Engineer: The target is a DUF4258 domain-containing protein from the Microgenomates group, possibly just one domain of it: MKIILTKHVLKRLEERNIKGVWAKQCAKEPDFVFPAGDNKKAYLKDLGKNYLKVIIVEEGVNLVILTAYWFAKSRLKRYNPN

The starting binder is this nanobody: QVQLQESGGGLVQAGGSLRLSCAASGRTDSLKTMGWFRQAPGKEREFVATINLIDGSTYYTDSVKGRFTISRDNAKNTVYLQMNSLKPDDTAVYYCAAAMVVILRSGSDELYQYWGQGTQVTVSS

Backbone model:
């Protein structure tokens, strides 16, 4: 398994105060996973104050990080994939 | 929808064993995770164990590790909780829960959409 994080995506993450190592850690060892439409998945990991939500496309054995956001723990009920 | 029915609760002496079962019926094909929670009188409901129905991986709260084992049947519509070396502190109503998302390392009950009515486990000293 290879985790792909391009320089362009990394720059956008850093603008949101998200370090690339955190996004890679979430992609490698998520706490839970939601579907995110169009064959994308949302990998979420508890980083203390917030979850980190990382949007992933699975391409064969590779995980491609498309973007990431801070996700408030209080919003967990609203993120119900039905 | 999905209905969950627990069974196997009862009264047991400290040090004894019980096996709980939870049968899922209805539209069970969408379930990804099943688990067990418990609630003692006057306390908040707490996580016990979860099993990923896709790959069979399990996750436990620390106080039950080595004593409780969650498992599933081949059809993935029944899960079990084998409870060994029971202590009076294990006395609670045990609830089966099911989720339509993959849960790997979280005990958050907000991730579970379906809940059983509970089965009483009483461990006497």
């Amino acid at each position: 398994m290879k985790i792909i994080l391009t320089k362009h995506v990394l720059k956008r993450l850093e603008e949101r105060n998200i370090k690339g190592v955190w996004a890679k850690q979430c992609a490698k060892e998520p706490d839970f996973v939601f579907p995110a439409g169009d064959n994308k998945k949302a990998y979420l990991k508890d980083l203390g104050k917030n979850y980190l939500k990382v949007i992933i496309v699975e391409e064969g054995v590779n995980l491609v990080i498309l973007t990431a956001y801070w996700f408030a723990k209080s919003r967990l009920k609203r993120y119900n994939p039905n | 929808q999905v209905q969950l029915q627990e069974s196997g609760g009862g009264l047991v002496q400290a040090g004894g064993s019980l096996r709980l079962s939870c049968a899922a019926s209805g539209r069970t094909d969408s379930l990804k995770t099943m688990g067990w929670f418990r609630q003692a009188p006057g306390k908040e409901r707490e996580f016990v164990a979860t099993i990923n129905l896709i790959d069979g991986s399990t996750y436990y709260t620390d106080s039950v590790k080595g004593r409780f084992t969650i498992s599933r049947d081949n059809a993935k519509n029944t899960v079990y909780l084998q409870m060994n070396s029971l202590k009076p502190d294990d006395t609670a109503v045990y609830y089966c829960a099911a989720a339509m998302v993959v849960i790997l390392r979280s005990g958050s009950d907000e991730l579970y959409q379906y809940w059983g009515q509970g089965t009483q486990v009483t461990v006497s000293s």

How does it sit?

Analyst: All structures and binding effects here are computed, not measured. Numbering is sequential, without an antibody scheme. The binder uses its CDR3 loop, where V102, L104 and R105 form backbone hydrogen bonds with target strand residues V33 and D31. Its V101, L104, E110 and L111 rest against target P30, F32, F34, L76, K77 and P81.

Engineer: Binder V101 lies against target F34 and P81. With V101->I, does the binder hold on any differently?

Analyst: Yes, it is predicted to hold on better, so we keep the swap. I101 meets target F32 and F34, leaving P81. The extra carbon probably helps it reach across both aromatic rings.

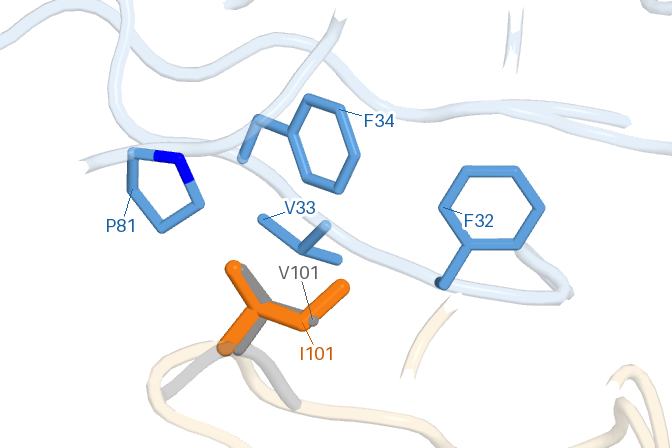
V101->I near target F32, V33, F34 and P81, with the old side chain gray, the new one orange and target residues blue. These views use one predicted model apiece and draw its polar contacts as dashes; only those that persist from model to model count as bonds in the text.

Engineer: Binder S108 grazes target L76, and L111 sits against target F32 and L76. How do S108->A and L111->I affect recognition?

Analyst: Predicted recognition suffers badly against the best design so far, and no reliable pose emerges. Isoleucine's earlier branch may fit poorly at 111, but either swap could be responsible.

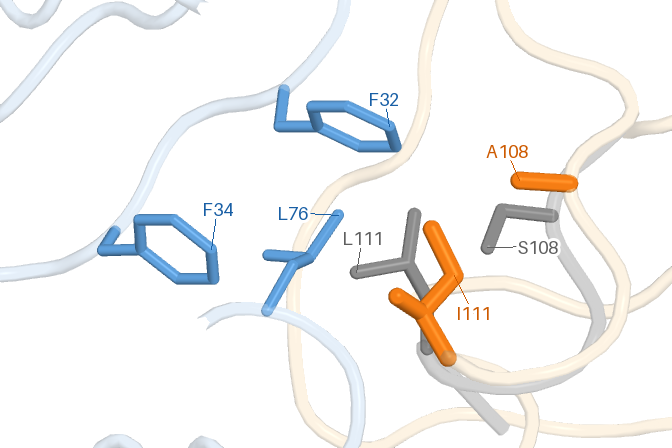
S108->A and L111->I, with target F32, F34 and L76.

Engineer: After S108->L alone, at that light contact with target L76, does the binder bind more or less avidly?

Analyst: More avidly, the model suggests, and L108 stays. It brushes target F32, Y51 and L76, a hydrophobic patch that plausibly suits leucine better than serine. Binder I101 also picks up target Y79, so some benefit may be indirect.

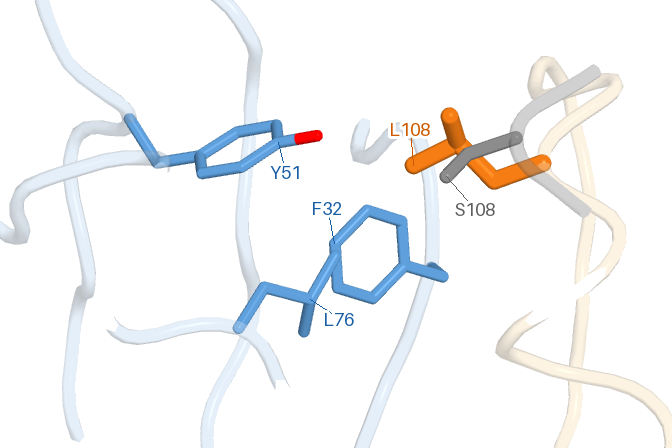
S108->L beside target F32, Y51 and L76.

Engineer: Binder V102 makes a backbone hydrogen bond with target V33. Is V102->W expected to increase affinity?

Analyst: No, a decrease is expected, so valine remains. W102 keeps the bond and lies against target V33, P35 and K41, but binder D109 loses its salt bridge and hydrogen bond to target R78. That loss may outweigh the added packing.

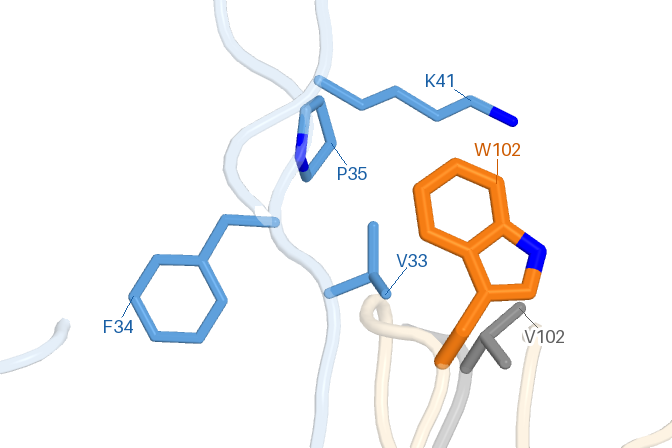
V102->W with target V33, F34, P35 and K41.

Engineer: D109 has those links to target R78, while binder S106 skims target D31 and F32. Do S106->K and D109->F change the hold?

Analyst: Yes, the binder is predicted to lose much of its hold, with no dependable pose. Lysine may crowd the strand, and phenylalanine cannot form the salt bridge, but their effects can't be separated.

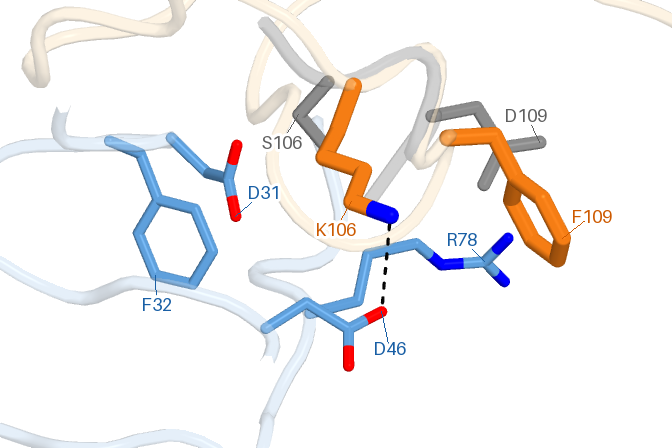
S106->K and D109->F, with target D31, F32, D46 and R78.

Engineer: Binder M100 rests on target P81. What does M100->Y do to recognition?

Analyst: It suffers greatly in the prediction. Y100 contacts target N82 instead, and binder I101 and L104 come away from target Y79 and P30. A rigid ring may be unable to settle where flexible methionine does.

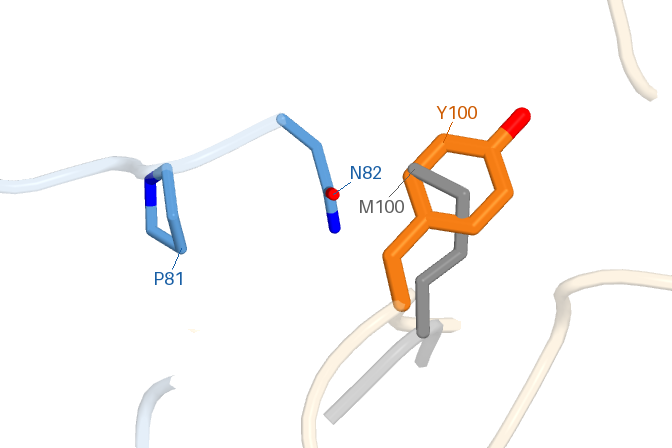
M100->Y near target P81 and N82.

Engineer: Binder Y112 lightly touches target R78, D109's salt-bridge partner. After D109->L and Y112->F, is binding more or less avid?

Analyst: Less avid, by the prediction, so neither is kept. Neither new residue touches the target steadily, and binder M100 and I101 lose target P81 and Y79. Removing both polar groups near the arginine may loosen this end of the interface.

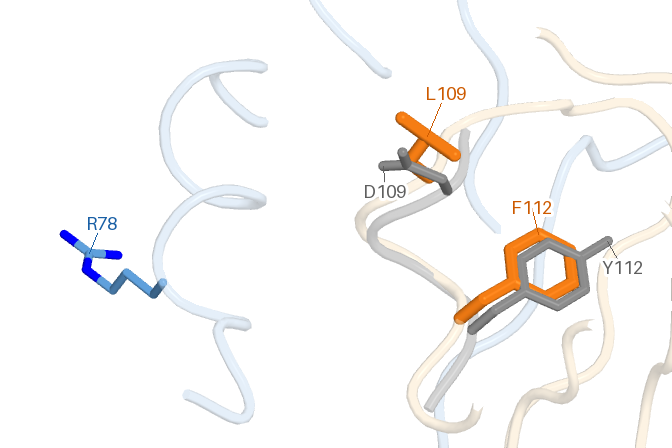
D109->L and Y112->F, with target R78.

Engineer: Binder I54, in CDR2, has no lasting target contact. Q113 lies against target Y79 and hydrogen-bonds to its backbone. Should I54->S with Q113->N increase affinity?

Analyst: Yes, an increase is expected, and both carry forward. N113 keeps the hydrogen bond and now rests against target R78, though binder D109 loses its hydrogen bond to that residue's backbone. S54 stays out of contact. The shorter amide may fit this loop better, but neither swap can be credited alone.

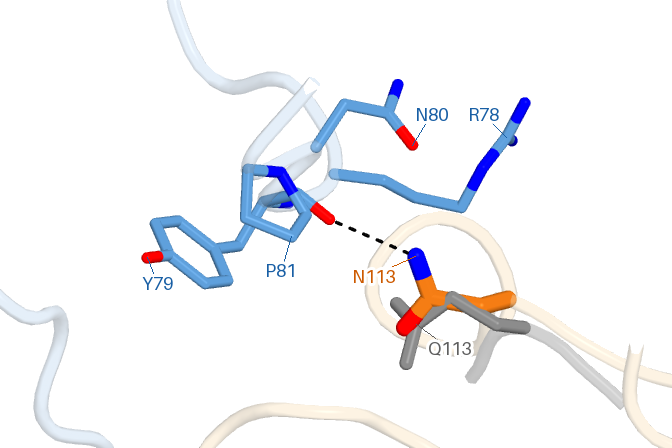
Q113->N with target R78, Y79, N80 and P81.

Engineer: Binder S106 now sits against target F32. Does S106->Q alter the hold?

Analyst: Yes, the modelled hold is far weaker than in the best design so far, with no trustworthy pose. Glutamine is also polar but longer, which suggests that room is limited here.

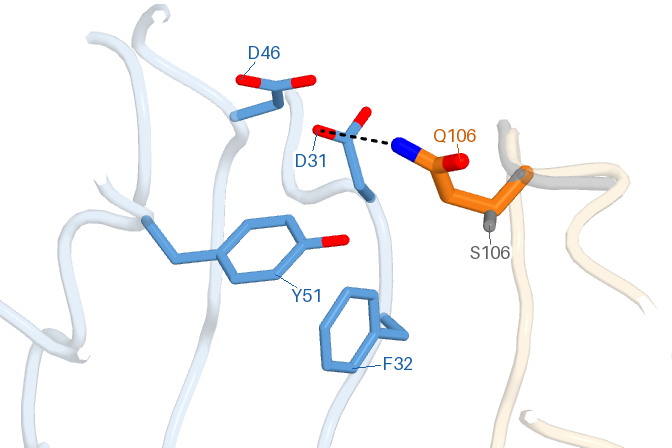
S106->Q near target D31, F32, D46 and Y51.

Engineer: Take S106 on target F32 again, and binder Y112 at the edge of target R78. How is recognition with S106->F and Y112->T?

Analyst: Much poorer in the model, and the pose is unresolved. A ring at 106 fits the crowding explanation, although losing the tyrosine could matter too.

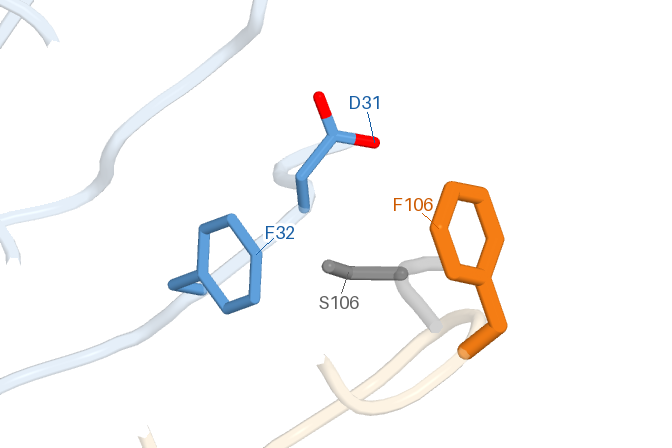
S106->F with target D31 and F32.

Engineer: Binder L104 rests on target P30 and shares a backbone hydrogen bond with D31. L111 lies against target F32, F34 and L76. After L104->F and L111->M, is binding more or less avid?

Analyst: Far less avid, as computed. Yet F104 keeps its contacts and adds packing on target D31, while M111 keeps its own and reaches target K77 and R78. The contacts don't explain the drop, and both leucines stay.

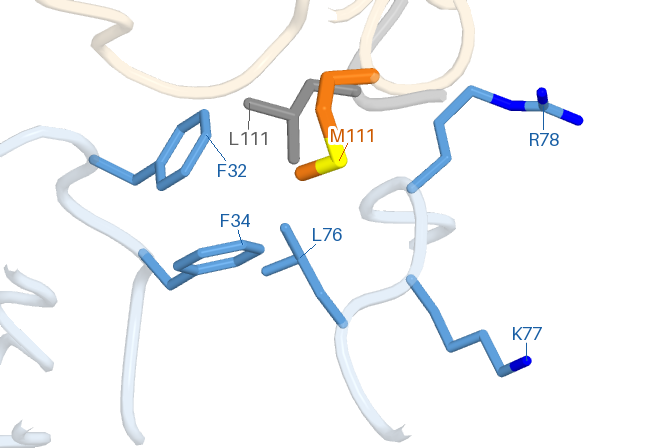
L111->M with target F32, F34, L76, K77 and R78.

Engineer: Binder R105 hydrogen-bonds to target D31, backbone to backbone. Is R105->G expected to raise affinity?

Analyst: No, a large decrease is expected, without a reliable pose. Glycine can still make backbone bonds, but its flexibility may unsettle the strand pairing. The positive charge near target D31 also disappears.

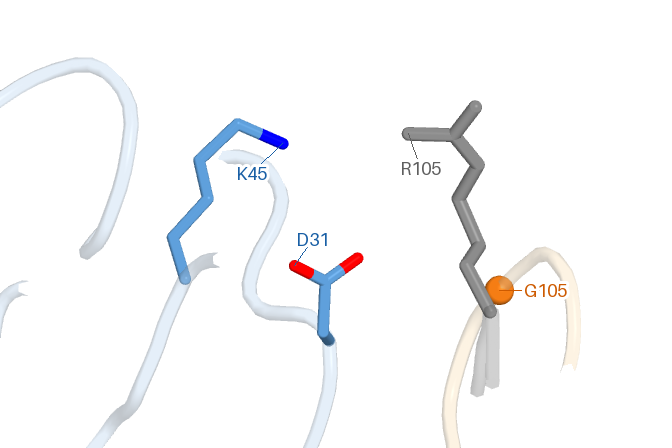
R105->G near target D31 and K45.

Engineer: Binder M100 now lies against target Y79 and P81. Does M100->G change the hold?

Analyst: Yes, it is predicted to weaken sharply. G100 makes no steady contact, and binder I101 and L104 lose target F32 and P30. Methionine seems both to fill this space and to help position the loop.

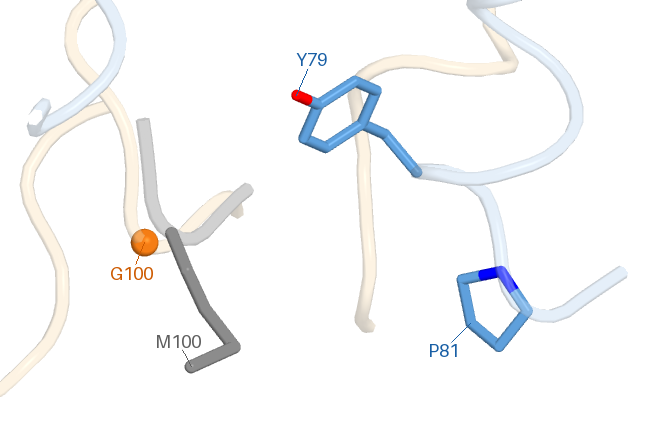
M100->G with target Y79 and P81.

Engineer: Binder Y112 only grazes target R78. What is the effect of Y112->E on recognition?

Analyst: Predicted recognition falls steeply, and no firm pose is found. Glutamate might have complemented the arginine, but the aromatic ring may matter more, perhaps by supporting CDR3's shape. Among designs changing this position, only the one with phenylalanine keeps a pose.

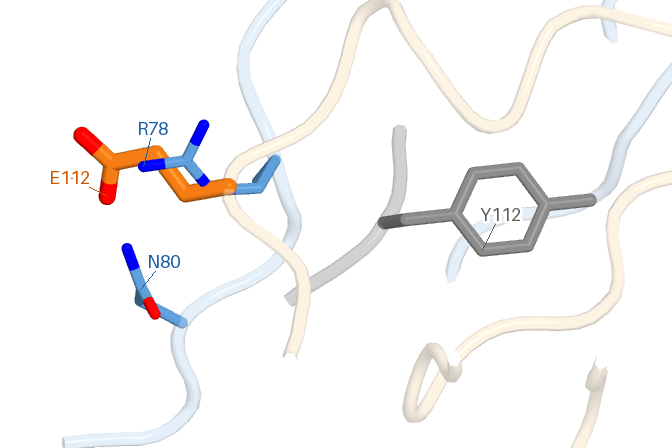
Y112->E laid onto the earlier design's pose, with target R78 and N80.

Engineer: Binder E110 brushes target L76 and R78, and M100 has target Y79 and P81. After M100->W and E110->S, is binding more or less avid?

Analyst: Much less avid, the model indicates. S110 meets target R78, but W100 finds no steady contact, and binder I101 and N113 both lose their links to target Y79. Another ring fitting poorly at 100 is plausible, though the lost charge at 110 could contribute.

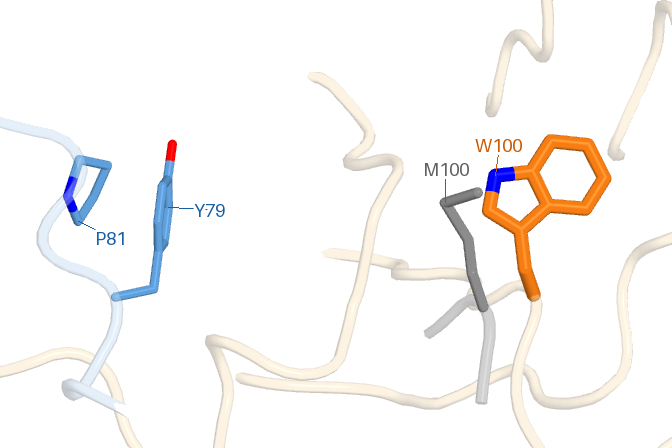
M100->W near target Y79 and P81.

Engineer: With M100 against target Y79 and P81, and Y112 just touching target R78, should M100->Y plus Y112->N increase affinity?

Analyst: No, a large decrease is expected, and the pose is uncertain. M100->Y is already unfavorable alone in an earlier design, so asparagine's share is unclear. The best design so far stands.

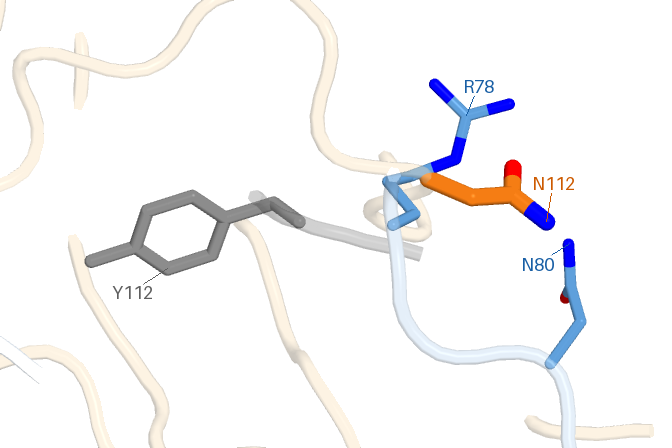
Y112->N laid onto the earlier design's pose, with target R78 and N80.

Engineer: Binder V102 still has its backbone bond to target V33. If we make V102->W now, with S54 and N113 present, does the hold change?

Analyst: Yes, this time it is predicted to hold on better, and we keep it. W102 again retains the bond and covers target V33, P35 and K41, while binder L104 shifts its packing from target P30 to D31. No contact with target R78 is lost now, perhaps letting the ring's broad nonpolar surface pay off. The same swap can fare differently in a different background.

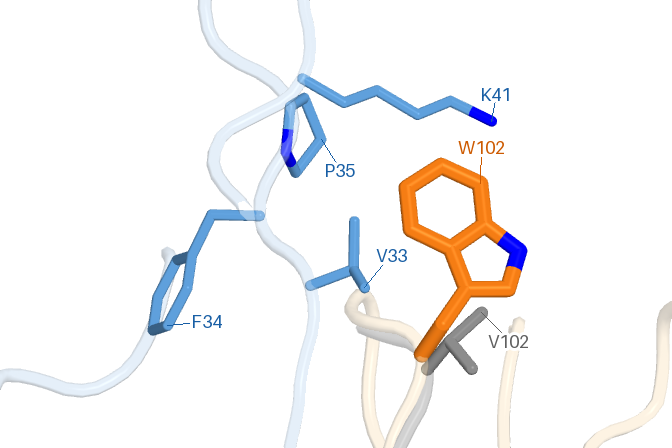
V102->W in the S54 and N113 background, with target V33, F34, P35 and K41.

Engineer: Which design is best overall?

Analyst: That one, carrying I54->S, V101->I, V102->W, S108->L and Q113->N. It has a confidently modelled interface and is predicted to bind far better than the start: QVQLQESGGGLVQAGGSLRLSCAASGRTDSLKTMGWFRQAPGKEREFVATINLSDGSTYYTDSVKGRFTISRDNAKNTVYLQMNSLKPDDTAVYYCAAAMIWILRSGLDELYNYWGQGTQVTVSS

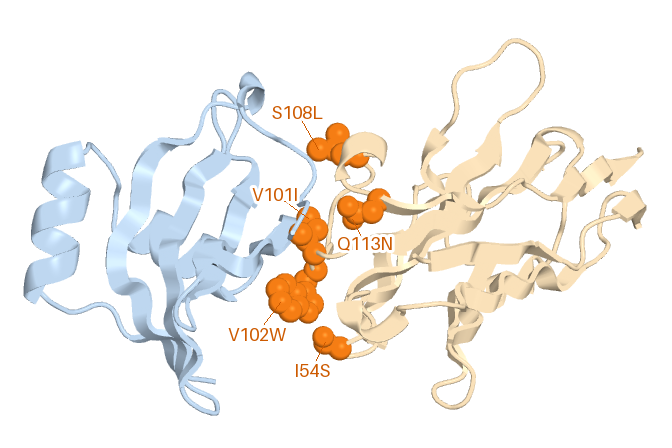
The whole final complex, with the target pale blue, the binder pale orange and side chains that differ from the start as orange spheres.

Engineer: What does this target want from a binder?

Analyst: The predictions favor a CDR3 that pairs its backbone with target D31 and V33 through positions 102, 104 and 105, with hydrophobic side chains around that pairing. Isoleucine at 101 covers target F32, F34 and Y79, leucine at 111 meets F32 and L76, and flexible methionine at 100 rests on P81. Leucine is preferred to serine at 108, while 106 favors small serine against target F32. Asparagine at 113 hydrogen-bonds to target Y79 and N80. Tryptophan at 102 covers target V33, P35 and K41, but is favored only with S54 and N113 present.

The predictions argue against rings or glycine at 100, larger residues at 106, glycine at 105 and nonaromatic residues at 112. Replacing binder L104, D109 or L111 also looks risky, though that evidence comes only from paired swaps. Extra contacts alone do not ensure better predicted binding.